# Side-chain swaps in a minibinder for phosphoribosylformylglycinamidine synthase I

The target is phosphoribosylformylglycinamidine synthase I from unclassified Elusimicrobiota.

Target sequence: MKPKAIILRGPGTNCDIETFSSFRHAGAAPELVHINKLVSGEKNLLDYSILALPGGFSYGDDISAGKIFAVKIRKLAGNIKKFIHEGRPVIGICNGFQVLVKTGFLPENKKHKQVSTLYTNECGHFLAKWVKLKVNKKSPCIFTKNLPDEIELPIAHGEGKFIVEDKKIMDEILNENLCSLTYVENPNGSMHDIAGITNKKGNCFGLMPHPERNLFIWQNPDRKTPIKEIQAAGYQIFKNSVDYAK

Starting binder: MTKLEILNKILYILMVLYLELKYEFKKNGDDSDKAKEILEIVRTAYRKIYKLFEKEVEKYLEEHQ

The two are predicted to dock like this:
Amino acid sequence: MKPKAIILRGPGTNCDIETFSSFRHAGAAPELVHINKLVSGEKNLLDYSILALPGGFSYGDDISAGKIFAVKIRKLAGNIKKFIHEGRPVIGICNGFQVLVKTGFLPENKKHKQVSTLYTNECGHFLAKWVKLKVNKKSPCIFTKNLPDEIELPIAHGEGKFIVEDKKIMDEILNENLCSLTYVENPNGSMHDIAGITNKKGNCFGLMPHPERNLFIWQNPDRKTPIKEIQAAGYQIFKNSVDYAK
Amino acid sequence: MTKLEILNKILYILMVLYLELKYEFKKNGDDSDKAKEILEIVRTAYRKIYKLFEKEVEKYLEEHQ
Repeated sequence: MKPKAIILRGPGTNCDIETFSSFRHAGAAPELVHINKLVSGEKNLLDYSILALPGGFSYGDDISAGKIFAVKIRKLAGNIKKFIHEGRPVIGICNGFQVLVKTGFLPENKKHKQVSTLYTNECGHFLAKWVKLKVNKKSPCIFTKNLPDEIELPIAHGEGKFIVEDKKIMDEILNENLCSLTYVENPNGSMHDIAGITNKKGNCFGLMPHPERNLFIWQNPDRKTPIKEIQAAGYQIFKNSVDYAK
Repeated sequence: MTKLEILNKILYILMVLYLELKYEFKKNGDDSDKAKEILEIVRTAYRKIYKLFEKEVEKYLEEHQ
């Protein structure tokens, strides 16, 4: 129980408890921390080994696209940059990935600016289903090590269409293997089937699918794996970060 | 379905419902007190079911050690 994992929350955050449970099962010491406690200095980000931005967050008056959460993340940017530079794992899941994109942490760029967008799904609808993902074995992403070539994770989003306008940045993502997960059958229109990306160091990971919902084999209703195997691909993603942080 | 599978299905349904309602309220510009109340009711149900689920997961892990 050595690595401390800080899981950021705000009013209305829902997937934070699943993310908490994921790190606990993976052998971390997780703590749910309201982002205001980091902003105020009551809690210090650098006292933790792992940072998670869970899915399903909302503020009461912040239903408008998580704008206020992103402002608060920007206030913490210096400490988050130091956290990442020191090699400590960061994961942003669904809404957490959208925040990492909006605040300029992913895709990595020298100006630390927003250089990509997660748009409304190509079909124009909220999508909720299990998807097959191809794992890029060449990626430096520490979270996607030790996975089979293909995994299944559930998605639940209305704004999952990943777009990068700058060709140089997209070429960097592809050529340096920073895309660690791609959709086998693209559900939302993301460029190059991108489902998850990492920074060059491999320790900051953002993805639209929900690994915290696939900790155990029996959680997948379409599973092909015998039920006697206990842990699933989502568990391994969290376990990789815990092992890396030890 | 086992008890774990039933609880997991309920949690999945509640998670999807919560996230879809947030999306719809956002799309419509609805930040009303009623929208917030609806989201909190669903979130509360989710968190209560999750507590039951965690107890069953612990039993499952004990039985499969």

All structures and effects of swaps described here are computed, not measured.

## Design 1

Would phenylalanine in place of Tyr23, with histidine in place of Tyr46, likely compromise the starting binder's hold?

Result: Unlikely; the predicted hold tightens, and this design becomes the reference for further swaps. Phe23 keeps target Phe126 and Gly158 as neighbours and adds Thr120 and His125. His46 retains the hydrogen bond to target Glu18 and gains one to Asn14. Either swap could be responsible.

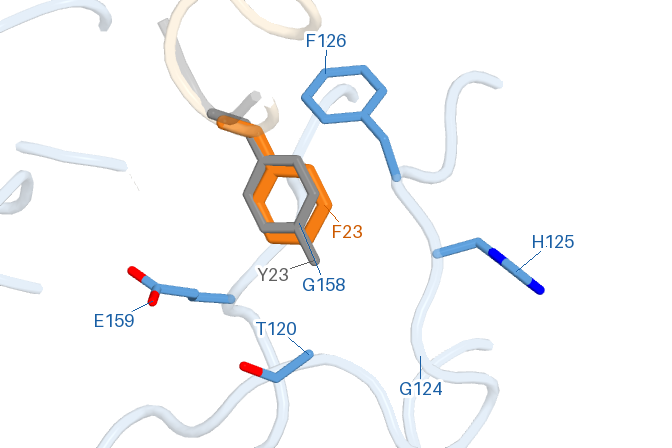
Phenylalanine (orange) in place of Tyr23 (gray), with target residues including His125 and Phe126 (blue). The close-ups each come from a single predicted structure, whose polar contacts are dashed; the text goes by what most predictions agree on, which may be fewer bonds.

## Design 2

Verdict on phenylalanine in place of binder Tyr50?

Result: Predicted to be beneficial, making this the reference. The ring loses its hydrogen bond to target Ser21 but still lies against Ile17, Glu18 and Ser21, suggesting that packing matters more here than the hydroxyl.

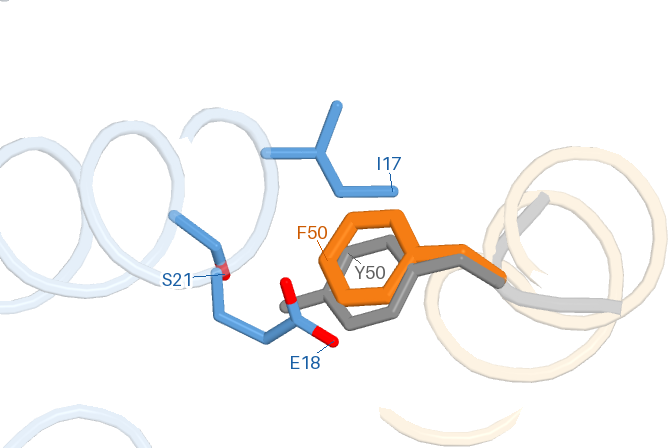
Phenylalanine in place of Tyr50, beside target Ile17, Glu18 and Ser21.

## Design 3

How does binding shift, if at all, with glutamate in place of binder Leu11 and glutamine in place of Tyr12?

Result: Predicted binding shifts sharply downward, so the reference stands. Where leucine only grazes target Arg213, Glu11 forms a salt bridge, but it also approaches target Glu18, which may repel it. Gln12 trades light contacts for a hydrogen bond to the target's Gln219 backbone, while binder Asn8 and Tyr18 lose hydrogen bonds. Neither swap can be blamed alone.

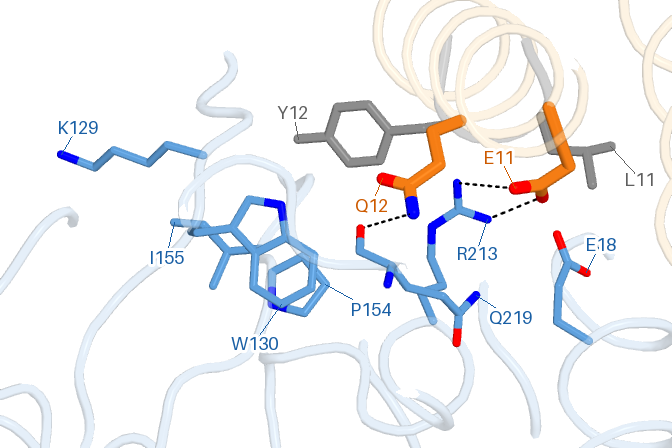
Glutamate in place of Leu11 and glutamine in place of Tyr12, near target Glu18, Arg213 and Gln219.

## Design 4

Is leucine in place of binder Val16 expected to increase affinity?

Result: No; a large decrease is expected, and valine stays. Both residues rest on target Ala128, and the contacts do not explain the drop. Leucine may be too bulky here.

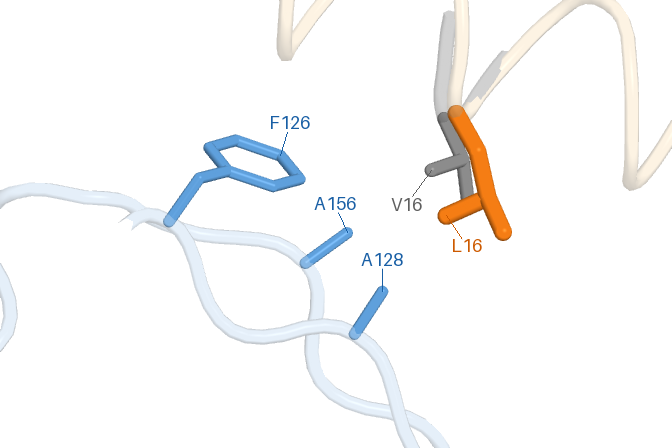
Leucine in place of Val16, near target Phe126, Ala128 and Ala156.

## Design 5

Would tyrosine in place of His46 likely compromise the binder's hold?

Result: Yes, the predicted hold weakens greatly, and histidine stays. Both rings hydrogen-bond to target Glu18, and tyrosine adds packing against Ile17 and Glu18, so lost contacts are not the explanation. This reversal suggests that His46 contributes to the gain in design 1.

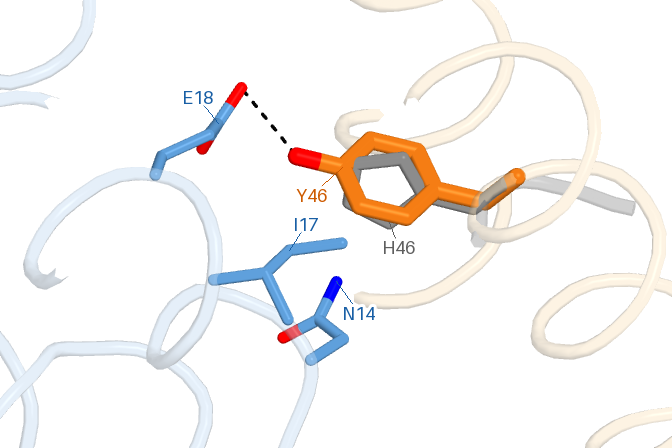
Tyrosine in place of His46, beside target Asn14, Ile17 and Glu18.

## Design 6

Verdict on glutamine in place of binder Arg43, with tryptophan in place of His46?

Result: Predicted to be strongly detrimental; neither is kept. Gln43 gives up arginine's packing against target Gly12 and its hydrogen bond to the Thr13 backbone. Trp46 touches target Glu18 without histidine's hydrogen bond. Binder Asn8, Tyr18 and Lys22 also lose hydrogen bonds, so the pair may unsettle the wider interface.

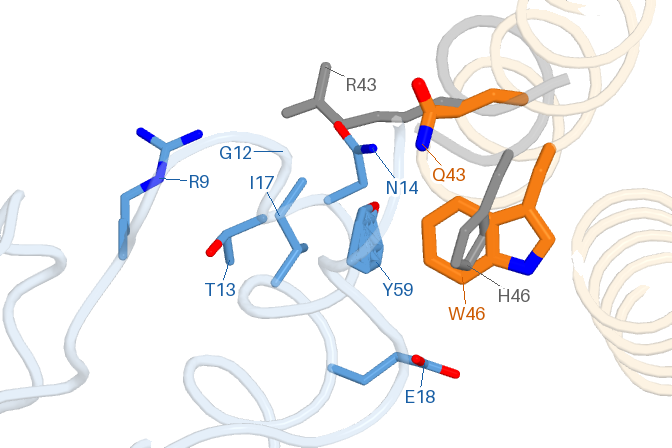
Glutamine in place of Arg43 and tryptophan in place of His46, near target Gly12, Thr13 and Glu18.

## Design 7

Does binding shift with phenylalanine in place of binder Glu20 and histidine in place of Lys22?

Result: No appreciable shift is predicted, and the reference stands. Phe20 meets target Phe126 as glutamate does. His22 exchanges hydrogen bonds to target Gly56 and Ser58 for one to Asp62 and contact with Phe57, possibly an even trade.

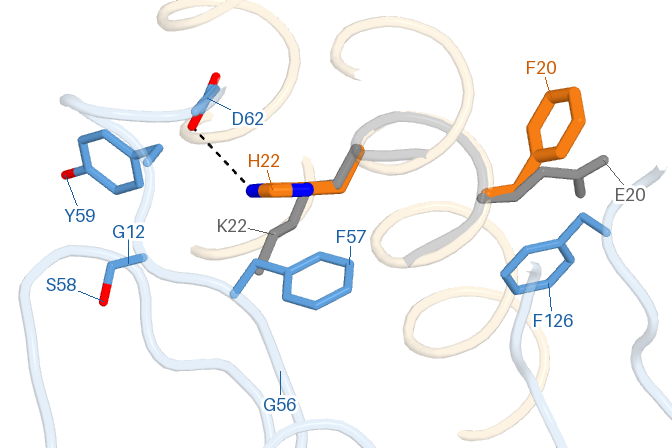
Phenylalanine in place of Glu20 and histidine in place of Lys22, near target Phe57, Asp62 and Phe126.

## Design 8

Is isoleucine in place of binder Tyr12 expected to increase affinity?

Result: No; a decrease is expected, and tyrosine stays. Light contacts around target Trp130 and Pro154 disappear, as does the backbone hydrogen bond between binder Asn8 and target Arg213. Isoleucine branches close to the main chain, which may disturb this stretch of helix.

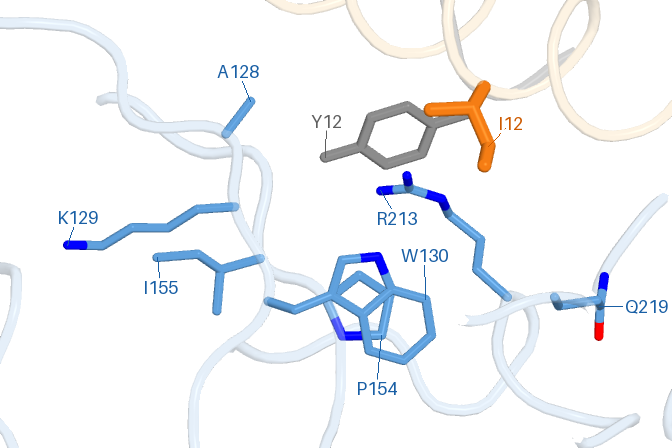
Isoleucine in place of Tyr12, near target Trp130, Pro154 and Arg213.

## Design 9

Would tyrosine in place of Phe53 likely compromise the binder's hold?

Result: Unlikely; the modelled hold tightens, giving a new reference. Phenylalanine simply leans on target Trp218, whereas tyrosine hydrogen-bonds to Trp218 and Gln219. The added hydroxyl appears to find well-placed polar partners.

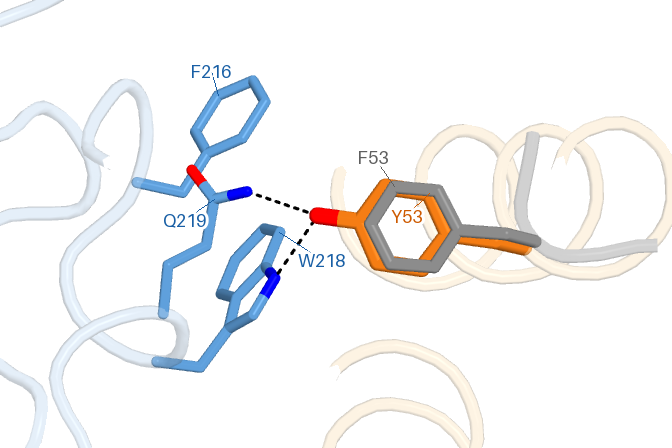
Tyrosine in place of Phe53, beside target Phe216, Trp218 and Gln219.

## Design 10

Verdict on isoleucine in place of binder Leu4, with arginine in place of Glu20?

Result: Predicted to be neutral; neither is kept. Position 4 still touches target Trp218, and position 20 still meets target Phe126. The tolerated reversal suggests that charge matters little at position 20.

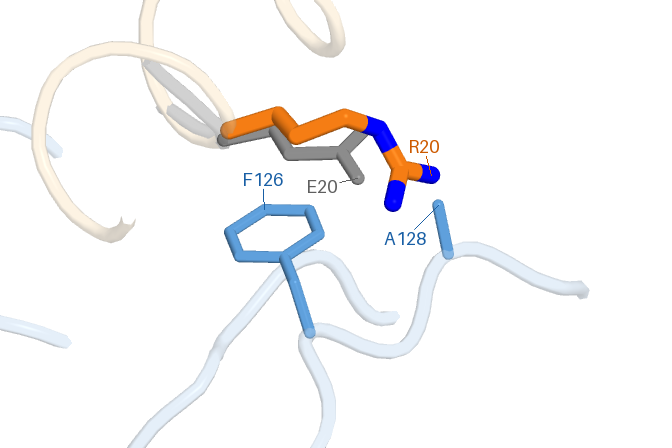
Arginine in place of Glu20, near target Phe126 and Ala128.

## Design 11

How does binding shift, if at all, with only histidine in place of binder Lys22?

Result: Computed binding stays about level, and lysine remains. Histidine loses the hydrogen bond to the target's Gly56 backbone and the contact with Tyr59, merely brushing Phe57 and Ser58. Lysine's contacts therefore seem dispensable.

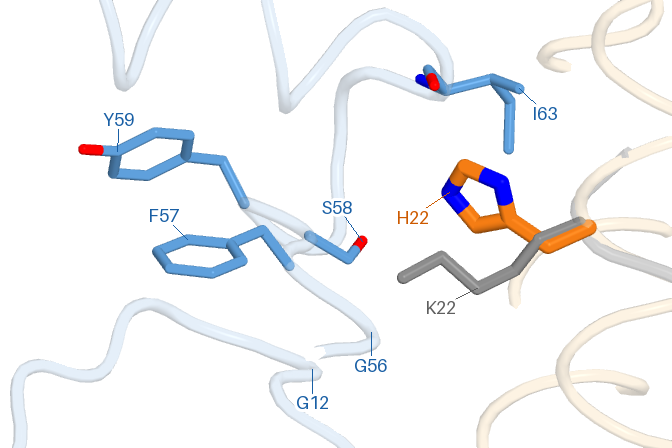
Histidine in place of Lys22, near target Gly56, Phe57, Ser58 and Tyr59.

## Design 12

Is serine in place of binder Leu11 expected to increase affinity?

Result: Yes, an increase is expected, and this becomes the reference. Serine turns a glancing contact with target Arg213 into a hydrogen bond, and binder Tyr12 settles against target Pro154. A small, neutral hydroxyl may suit this spot by engaging the arginine without bringing negative charge near target Glu18.

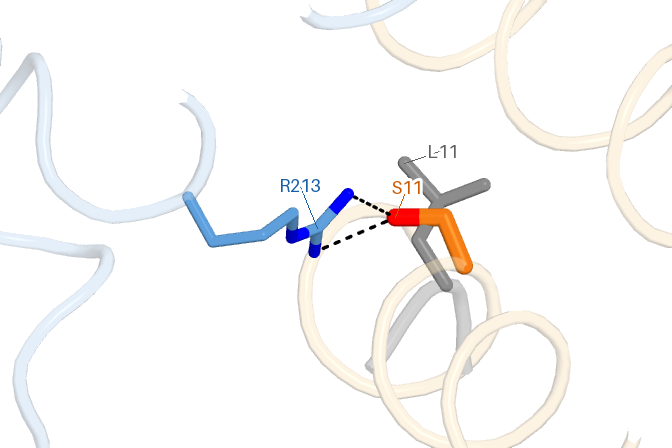
Serine in place of Leu11, beside target Arg213.

## Design 13

With Ser11 and Tyr53 now in the binder, would tyrosine in place of His46 likely compromise its hold?

Result: Yes, a weaker hold is predicted, and histidine stays. Tyrosine again preserves the hydrogen bond to target Glu18 and the packing against Asn14 and Ile17. The smaller ring may fit better, though the contacts do not show why.

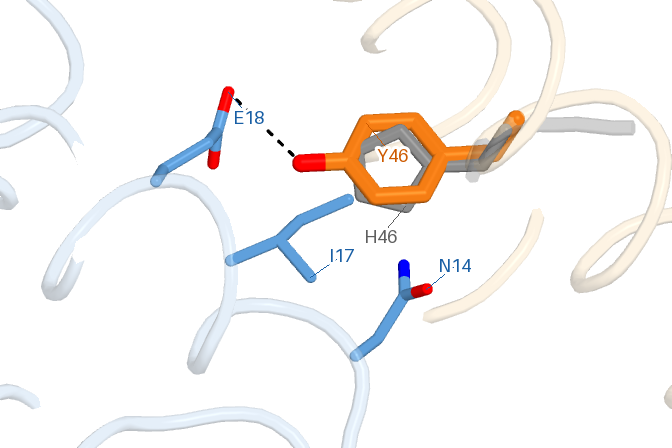
Tyrosine in place of His46, with target Asn14, Ile17 and Glu18.

## Design 14

Verdict on leucine in place of binder Tyr12?

Result: Predicted to be neutral, so the reference stands. Leucine loses the packing against target Pro154 but stays against Arg213. An aromatic ring seems optional. Leucine suits helices better than isoleucine, which may explain the contrast with design 8, although the references differ.

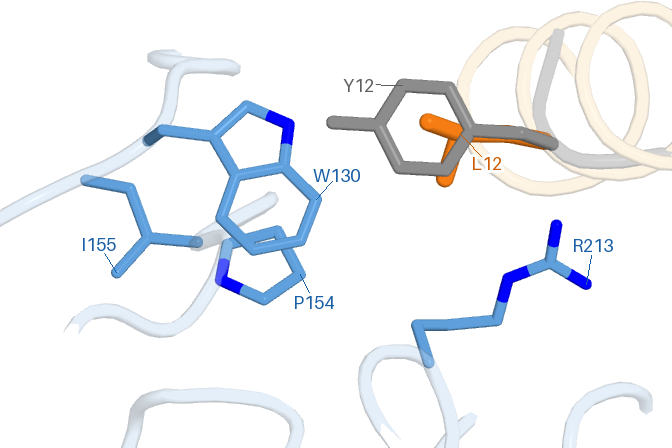
Leucine in place of Tyr12, near target Pro154 and Arg213.

## Design 15

How does binding shift, if at all, with histidine in place of binder Asn8 and leucine in place of Val57?

Result: Predicted binding shifts downward; neither swap is kept. His8 holds on to target Gln219 but lacks asparagine's hydrogen bonds to Arg213. Leu57 stays against target Phe216 while trading Trp218 for His25, and binder Tyr53 and Glu54 lose hydrogen bonds to Trp218 and His25, respectively. Either swap could carry the cost.

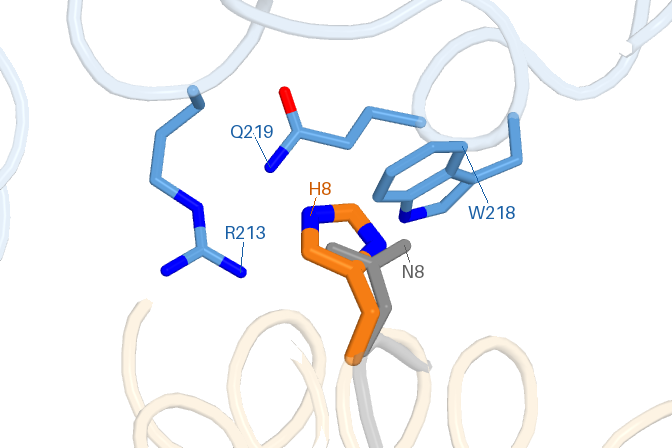
Histidine in place of Asn8, near target Arg213, Trp218 and Gln219.

## The final binder

Design 12 is the best overall, with predicted binding far better than the start's. It carries forward Ser11, Phe23, His46, Phe50 and Tyr53.

Final sequence: MTKLEILNKISYILMVLYLELKFEFKKNGDDSDKAKEILEIVRTAHRKIFKLYEKEVEKYLEEHQ

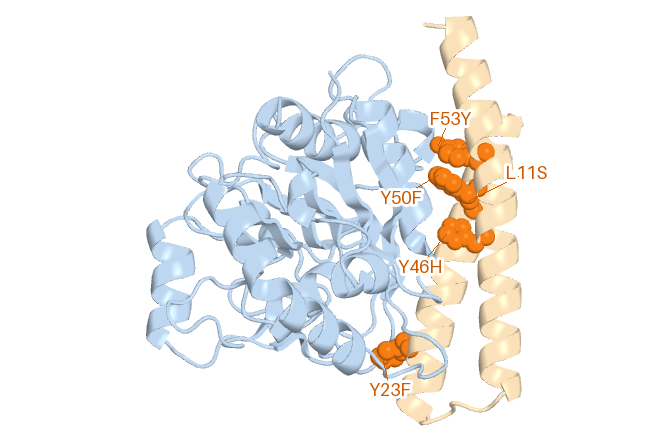
The final complex, with the target pale blue, the binder pale orange and side chains that differ from the start as orange spheres.

## What this target wants from a binder

On the binder's first helix, the predictions favor small, neutral hydrogen-bonding residues facing target Arg213: serine at 11 and probably asparagine at 8. They also favor compact valine at 16 against target Ala128. Phe23 fits against target His125 and Phe126, though its benefit is never isolated. Positions 20 and 22 are more forgiving, and 12 accepts tyrosine or leucine.

On the second helix, they favor histidine at 46 beside target Glu18, phenylalanine at 50 against target Ile17, and tyrosine at 53, hydrogen-bonded to target Trp218 and Gln219. Arginine at 43, reaching the target's Thr13 backbone, is probably worth keeping.

The predictions argue against leucine at 16, tyrosine at 46 and isoleucine at 12. They also disfavor the binder combinations Glu11 with Gln12, Gln43 with Trp46, and His8 with Leu57, each judged only as a pair.